Client: My target is an HPF/RaiA family ribosome-associated protein from Cytophagales: MKKIEQFQNIKLDIQAENFDPENYILSRVRHELKKLMRLYGNIVGADVYLQQEGIVGQEHKMARIRVGVPGRDLIAEAISSNWLEAISEVGAKLRNQIQNR

The starting nanobody is: DVQLVESGGGLVQAGGSLRLSCAASGFTISTDVMYWGRQAPGKGREWVSGITAVDGDTAYASSVKGRFTISRDNAKNTLYLQMNNLKPEDTALYYCARGEYIGFRRGKIYWGQGTQVTVSS

Predicted starting complex, target first:
Amino acid sequence: MKKIEQFQNIKLDIQAENFDPENYILSRVRHELKKLMRLYGNIVGADVYLQQEGIVGQEHKMARIRVGVPGRDLIAEAISSNWLEAISEVGAKLRNQIQNR
Amino acid sequence: DVQLVESGGGLVQAGGSLRLSCAASGFTISTDVMYWGRQAPGKGREWVSGITAVDGDTAYASSVKGRFTISRDNAKNTLYLQMNNLKPEDTALYYCARGEYIGFRRGKIYWGQGTQVTVSS
């Protein structure tokens, strides 16, 4: 699945390798970006990459988000057996990077 | 050409330990997400562990958490899996995998040939 949308005045590009993410996954991505945008007002866009592989119920789930900011883009990634955990960890890593700039 | 060569498998009694190695060539392991997976006879491939490229963070399947440790040695371009307190259900072909980094987006997963681990009761 590949989806480009306008989300709260930023361009959000979501790519999922060989699957269509359910709405709860996409909602968590938007939730984490919204939290990040509250901390830092100069985000210009985000690229989201989602990947899973393995047998059903035993897949790894990998999320990677690049956030466009003035200067160097911020990138974080996480691996889990659970999408919400992986995406929440990426969000936490991005917030850490913003707060330690 | 990308190659992943696993070694360190064998026959071990339950409760024992093994350390698996994955020698990588054709790419630098520190720039890609790396995984260990396994496949038991008559079953599909299951995820065991992963290590992120950006910050080297590690993750584990619930069945192995606390017993297995993934690591890498960037100087040797080698990925490791330390397996402790092995159980008969850990019997499988173990293989490493590379999530190729093409810019931001992952391009392809490359799998090794595998190394057999057999855990006897």

Where does it sit?

Consultant: Mostly across the target's strands. With each chain numbered sequentially, binder V33, Y35, W47, T52 and A59 gather around target I79. CDR2 meets target E77 and the helix residue K93, while CDR3 lies over target Y49, Q51, R64 and R66. Every structure and change in binding here is a prediction, not a measurement.

Client: What does R106P do in CDR3?

Consultant: It is predicted to bind better, and becomes the incumbent, the design that subsequent mutants build on and are compared with. Arginine rests against target Y49 and Q51, proline against Y49 and M62. Nearby, binder G107 gains a backbone hydrogen bond to target Q51, which binder I109 now touches too, although binder R105 loses its salt bridge to target D13 and its packing with Q15. Proline restricts the backbone and may settle the loop against the strands.

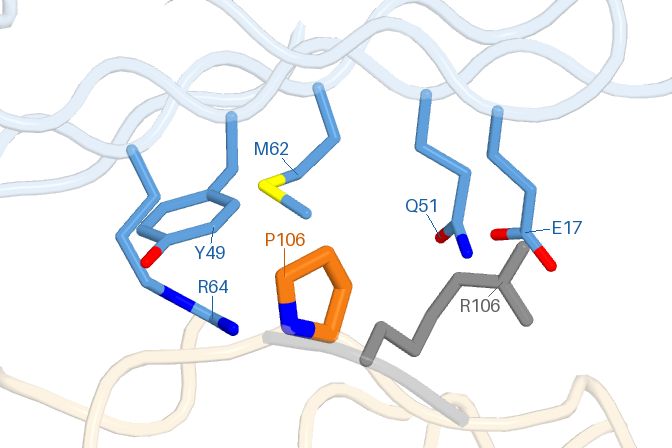
R106P, with the old side chain gray, the new one orange and target residues, including Y49, Q51 and M62, blue. Dashes in these pictures mark polar contacts in a single prediction; the text follows the consensus of the predictions, so the two can differ.

Client: And D55W in CDR2?

Consultant: Predicted affinity is far lower. The aspartate forms a salt bridge with target K93, whereas the tryptophan mutant cannot be placed reliably on the target. Trading a small, complementary charge for a bulky neutral ring is a plausible cause.

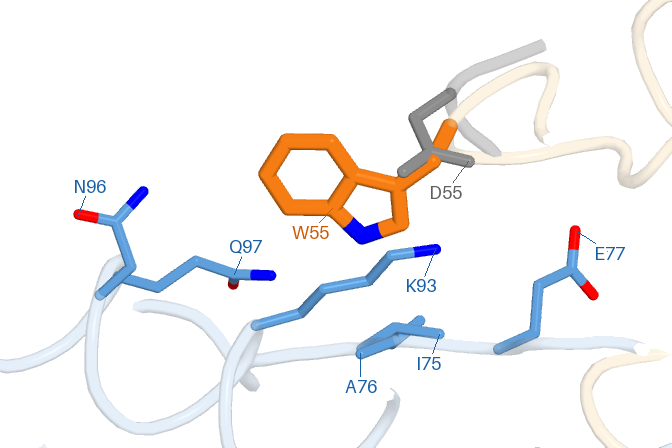
D55W with target E77, K93, N96 and Q97.

Client: How about V33I + I109H, in CDR1 and CDR3?

Consultant: The pair is predicted to impair binding severely. In the incumbent, V33 touches target I79, and I109 lies against target Q51 and E53. The mutant has no dependable docked arrangement, so its contacts are unknown, and neither mutation can be singled out.

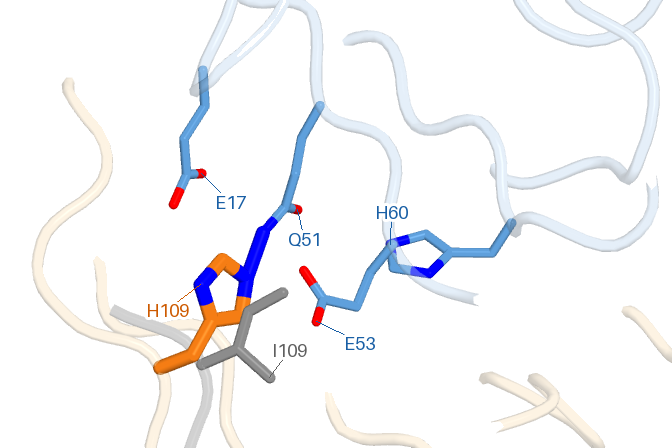
I109H with target Q51, E53 and H60.

Client: What happens with D57T in CDR2?

Consultant: Predicted affinity increases, making this the incumbent. Aspartate pairs with target K93 but also sits near the negative charge of target E89. Neutral threonine hydrogen-bonds to K93, probably preserving a useful link while relieving the repulsion.

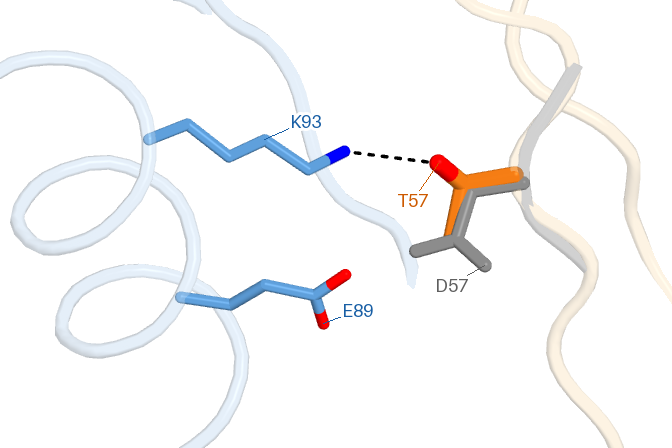
D57T with target E89 and K93.

Client: And Y35F + F104S, in CDR1 and CDR3?

Consultant: This mutant is predicted to bind worse. Without the tyrosine hydroxyl, position 35 still touches target H60 but loses its hydrogen bond there and its contact with I79. Position 104 exchanges packing against target R66 and I75 for a backbone hydrogen bond to R64. Binder W111 also loses its hydrogen bond to target E53. Either mutation, or both, could be responsible.

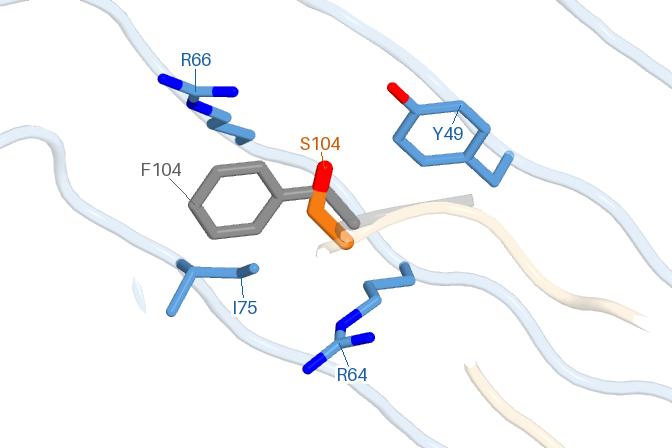
F104S with target Y49, R64, R66 and I75.

Client: What about A53L in CDR2?

Consultant: Predicted affinity decreases sharply. The backbone hydrogen bond to target E77 survives, but two others disappear, from binder Y101 to target E77 and from binder W111 to target E53. The larger side chain may shift how the nanobody sits.

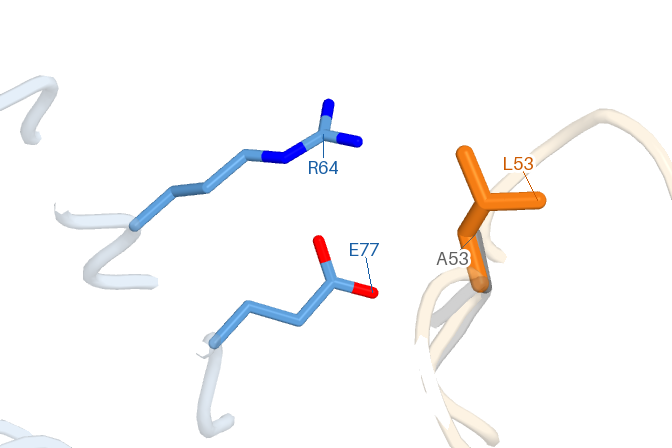
A53L with target R64 and E77.

Client: How does V54L + Y101K fare, in CDR2 and CDR3?

Consultant: It is predicted to improve binding, and both mutations join the incumbent. Leucine keeps valine's packing and backbone hydrogen bond at target E77 and reaches further, to I75 and A76. Lysine stays against target R64 but gives up tyrosine's contact with M62 and hydrogen bond to E77. Leucine's wider coverage of the strand may help, but the two effects cannot be separated.

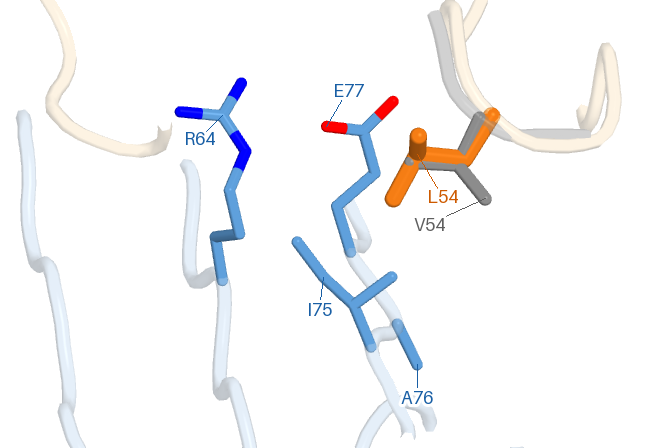
V54L with target I75, A76 and E77.

Client: And G99S in CDR3?

Consultant: Predicted affinity is about the same, so the incumbent keeps glycine. That residue has no consistent contact with the target, while serine hydrogen-bonds to target Q51. The new bond may only repay the cost of removing water from the polar groups.

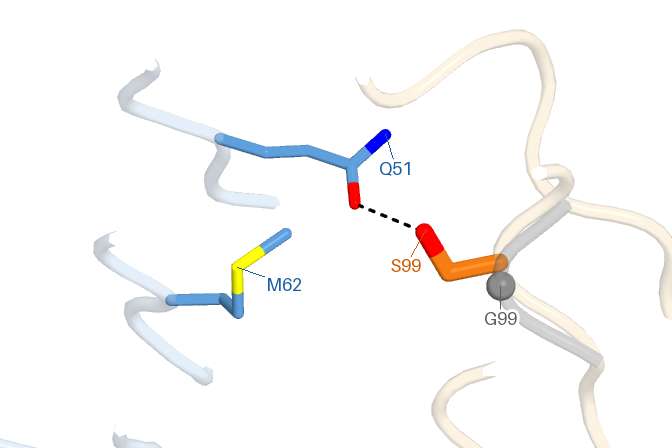
G99S with target Q51 and M62.

Client: What about G50F + R105W, in CDR2 and CDR3?

Consultant: The mutant is predicted to bind far worse. G50 only grazes target I79, while R105 hydrogen-bonds to target Q15 and leans on Y49. With both aromatic replacements, no trustworthy complex emerges. Crowding near I79 or loss of the arginine contacts could each contribute.

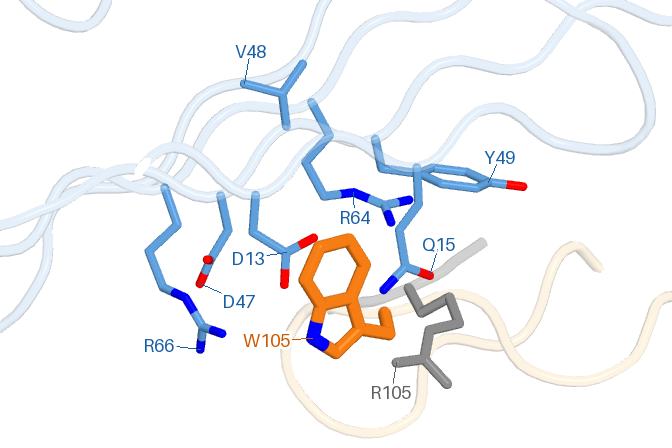
R105W with target D13, Q15, Y49 and R64.

Client: What does Y35I do in CDR1?

Consultant: Predicted affinity is much lower. Isoleucine touches target H60 but lacks tyrosine's hydrogen bond to it and the contact with I79. In CDR3, K101 loses its packing with target R64, and F104 its links to target R64 and I75, though framework R45 gains a backbone hydrogen bond to target I55. A shorter, branched side chain seems to alter the fit well beyond its own position.

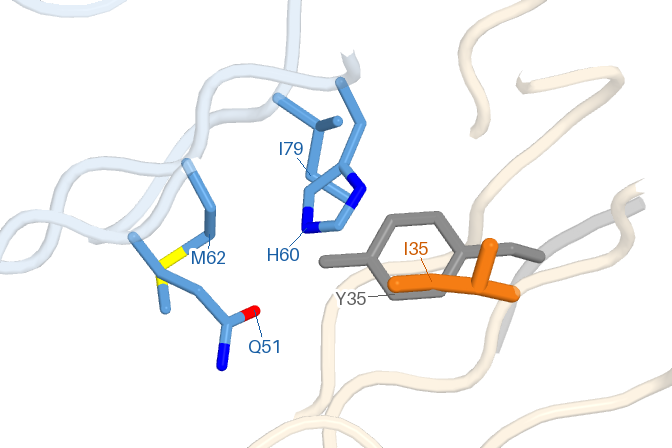
Y35I with target H60, M62 and I79.

Client: And Y35H?

Consultant: It is predicted to impair binding. Histidine's ring retains contact with both target H60 and I79, but the hydrogen bond to H60 is gone. That suggests tyrosine's hydroxyl contributes something beyond ring packing.

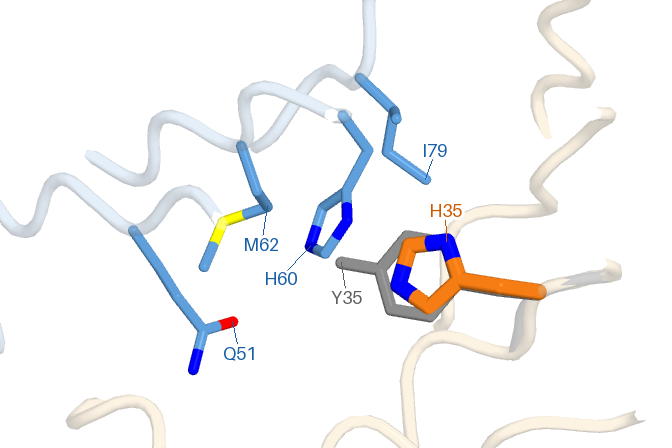
Y35H with target H60, M62 and I79.

Client: How about Y35N?

Consultant: Predicted affinity decreases. Asparagine touches target H60 without hydrogen-bonding to it and misses I79. Binder W111 loses its hydrogen bond to target E53, while binder L54 gains contact with target R64. Polarity apparently is not enough without tyrosine's reach.

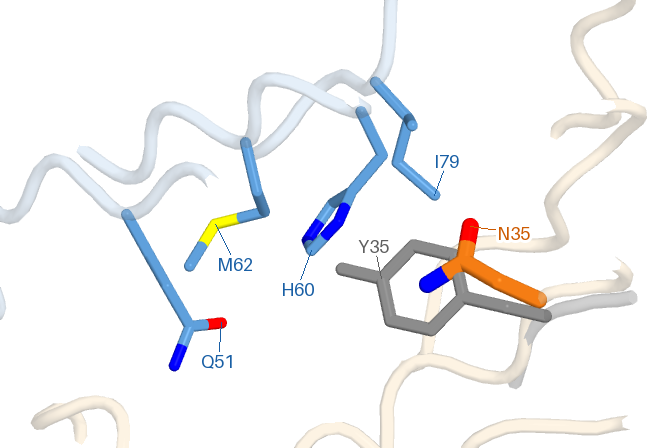
Y35N with target H60, M62 and I79.

Client: What happens with R105T in CDR3?

Consultant: It is predicted to bind much worse. Arginine reaches target Q15 and Y49, whereas threonine makes no lasting target contact, and binder P106 loses its hold on target Q51. New packing by binder W47 on target E59, and by binder F104 on target R64 and I65, does not compensate. Lost length, lost charge or both may be the cause.

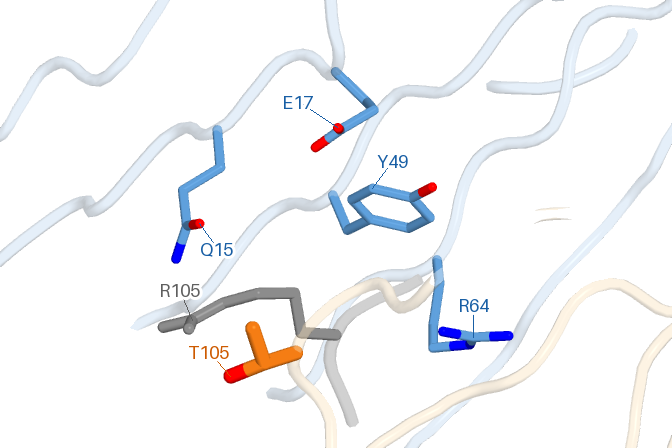
R105T with target Q15, E17 and Y49.

Client: And A53G in CDR2?

Consultant: Predicted binding is essentially unchanged, and alanine stays. Both residues hydrogen-bond to target E77 through the backbone, which needs no side chain. Taken with A53L, this suggests the position mainly needs to be small.

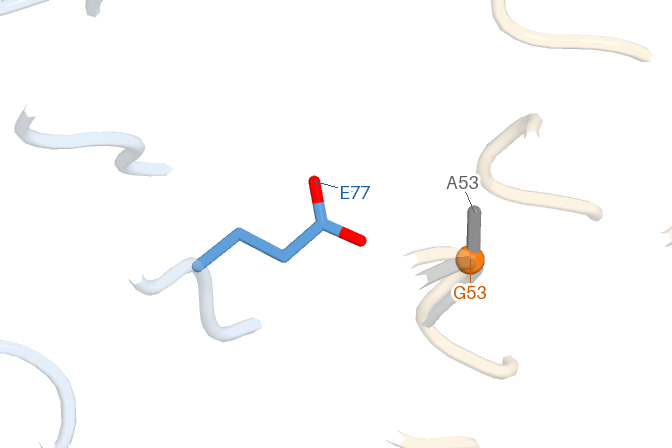
A53G with target E77.

Client: What about F104D in CDR3?

Consultant: Predicted affinity holds about level, so phenylalanine remains. Aspartate keeps the contacts with target Y49, R66 and I75 and the backbone hydrogen bond to R64, and adds a salt bridge with R66. That attraction may be offset by the cost of partly burying a charge in place of a hydrophobic ring.

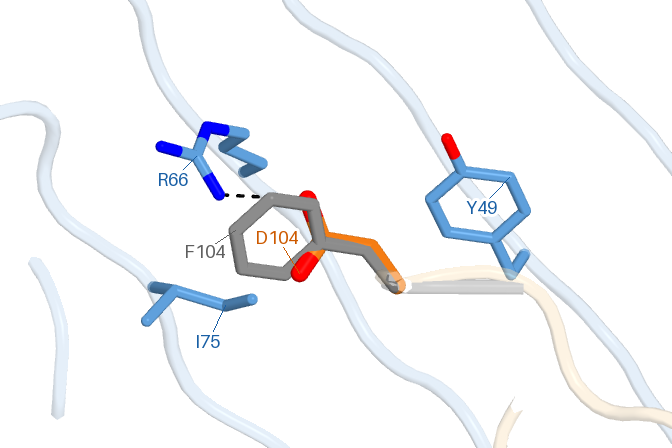
F104D with target Y49, R66 and I75.

Client: How does T52H + K101E fare, in CDR2 and CDR3?

Consultant: Predicted affinity decreases greatly. T52 lies along target E77, A78 and I79, and K101 against target R64, but the mutant's placement is too uncertain to read contacts from. Histidine might crowd the strand, or glutamate might be repelled by target E77; the pair does not tell these apart.

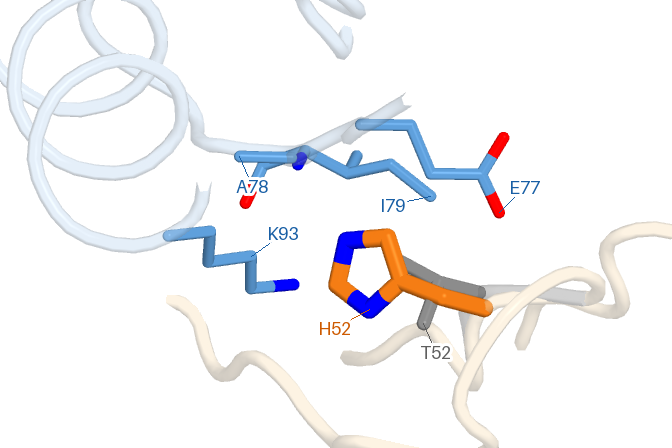
T52H with target E77, A78 and I79.

Client: And R105K in CDR3?

Consultant: It is predicted to bind about equally well, and the incumbent keeps arginine. Lysine drops the hydrogen bond to target Q15 but still rests on Y49. Set beside R105T, this suggests that a long, positive side chain reaching Y49 matters more than that bond.

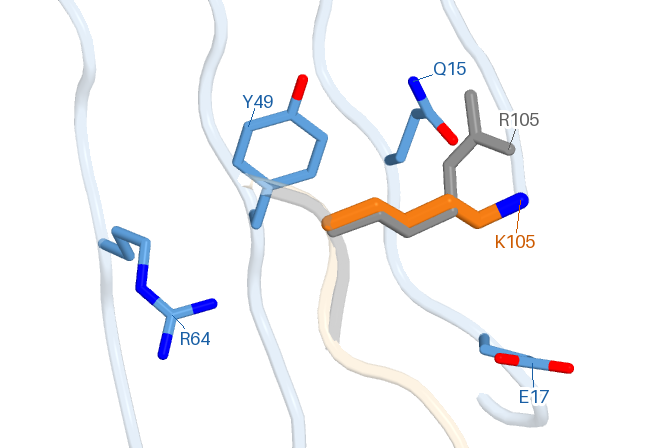
R105K with target Q15, E17 and Y49.

Client: What does K101W do in CDR3?

Consultant: It is predicted to impair binding greatly. Tryptophan touches target R64 as lysine does, and binder F104 loses contact with target Y49. The large ring may disturb the loop, but the contacts do not explain so large a drop.

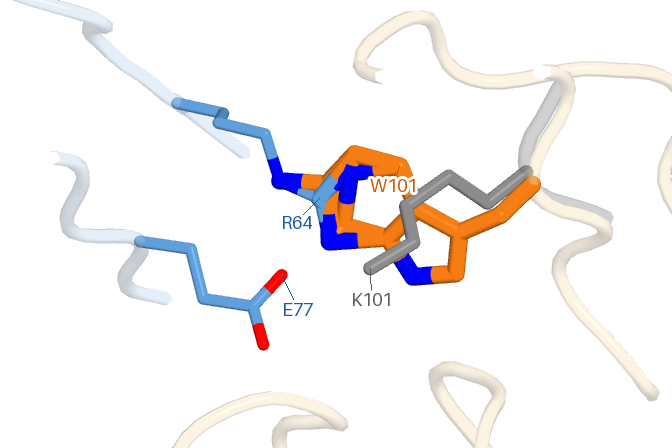
K101W with target R64 and E77.

Client: How about Y35V in CDR1?

Consultant: Predicted affinity is far lower. Tyrosine spans target H60 and I79, while the valine mutant yields no reliable binding geometry. As with isoleucine, a short, branched, nonpolar residue seems a particularly poor substitute.

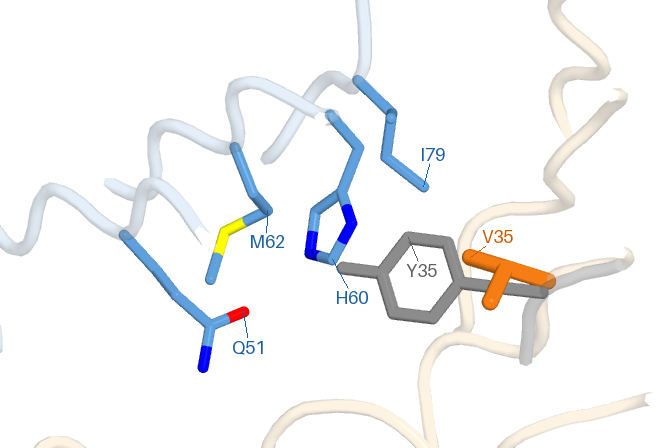
Y35V with target H60, M62 and I79.

Client: Which design comes out best overall?

Consultant: The incumbent carrying V54L + D57T + Y101K + R106P. It is predicted to bind far better than the start, and its interface is modelled with confidence. Its sequence is: DVQLVESGGGLVQAGGSLRLSCAASGFTISTDVMYWGRQAPGKGREWVSGITALDGTTAYASSVKGRFTISRDNAKNTLYLQMNNLKPEDTALYYCARGEKIGFRPGKIYWGQGTQVTVSS

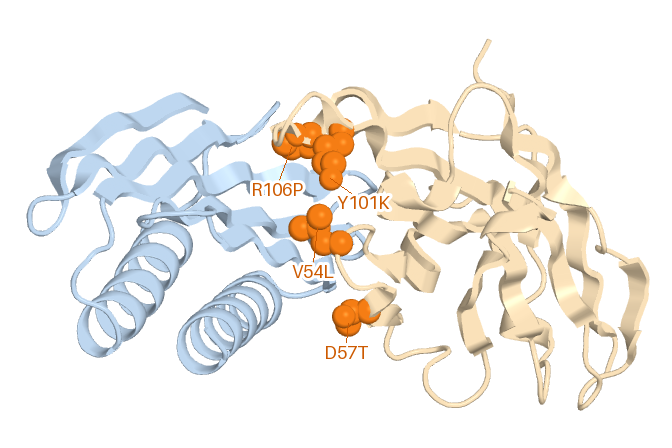
The whole final complex, with the target pale blue, the binder pale orange and side chains that differ from the start as orange spheres.

Client: So what does this target want from a binder?

Consultant: The predictions favor a close fit around target I79, supplied by binder V33, Y35, W47, T52 and A59, though W47 and A59 are never varied. Position 35 does best as tyrosine, which both packs and hydrogen-bonds to target H60.

In CDR2, they favor a small residue at 53, aspartate at 55 opposite target K93, and neutral threonine at 57 near target E89. Leucine at 54, covering target I75 to E77, is favored together with lysine at 101. In CDR3, they favor proline at 106 and arginine or lysine at 105, both positions lying on target Y49, while 104 accepts phenylalanine or aspartate beside target R66.

They argue against replacing Y35, especially with valine or isoleucine, against leucine at 53 or tryptophan at 55 or 101, and against shortening 105 to threonine. The pairs that enlarge 33, 50 or 52 also fare badly, although their partner mutations may be to blame. An added hydrogen bond or salt bridge, as at 99 or 104, does not by itself raise predicted affinity.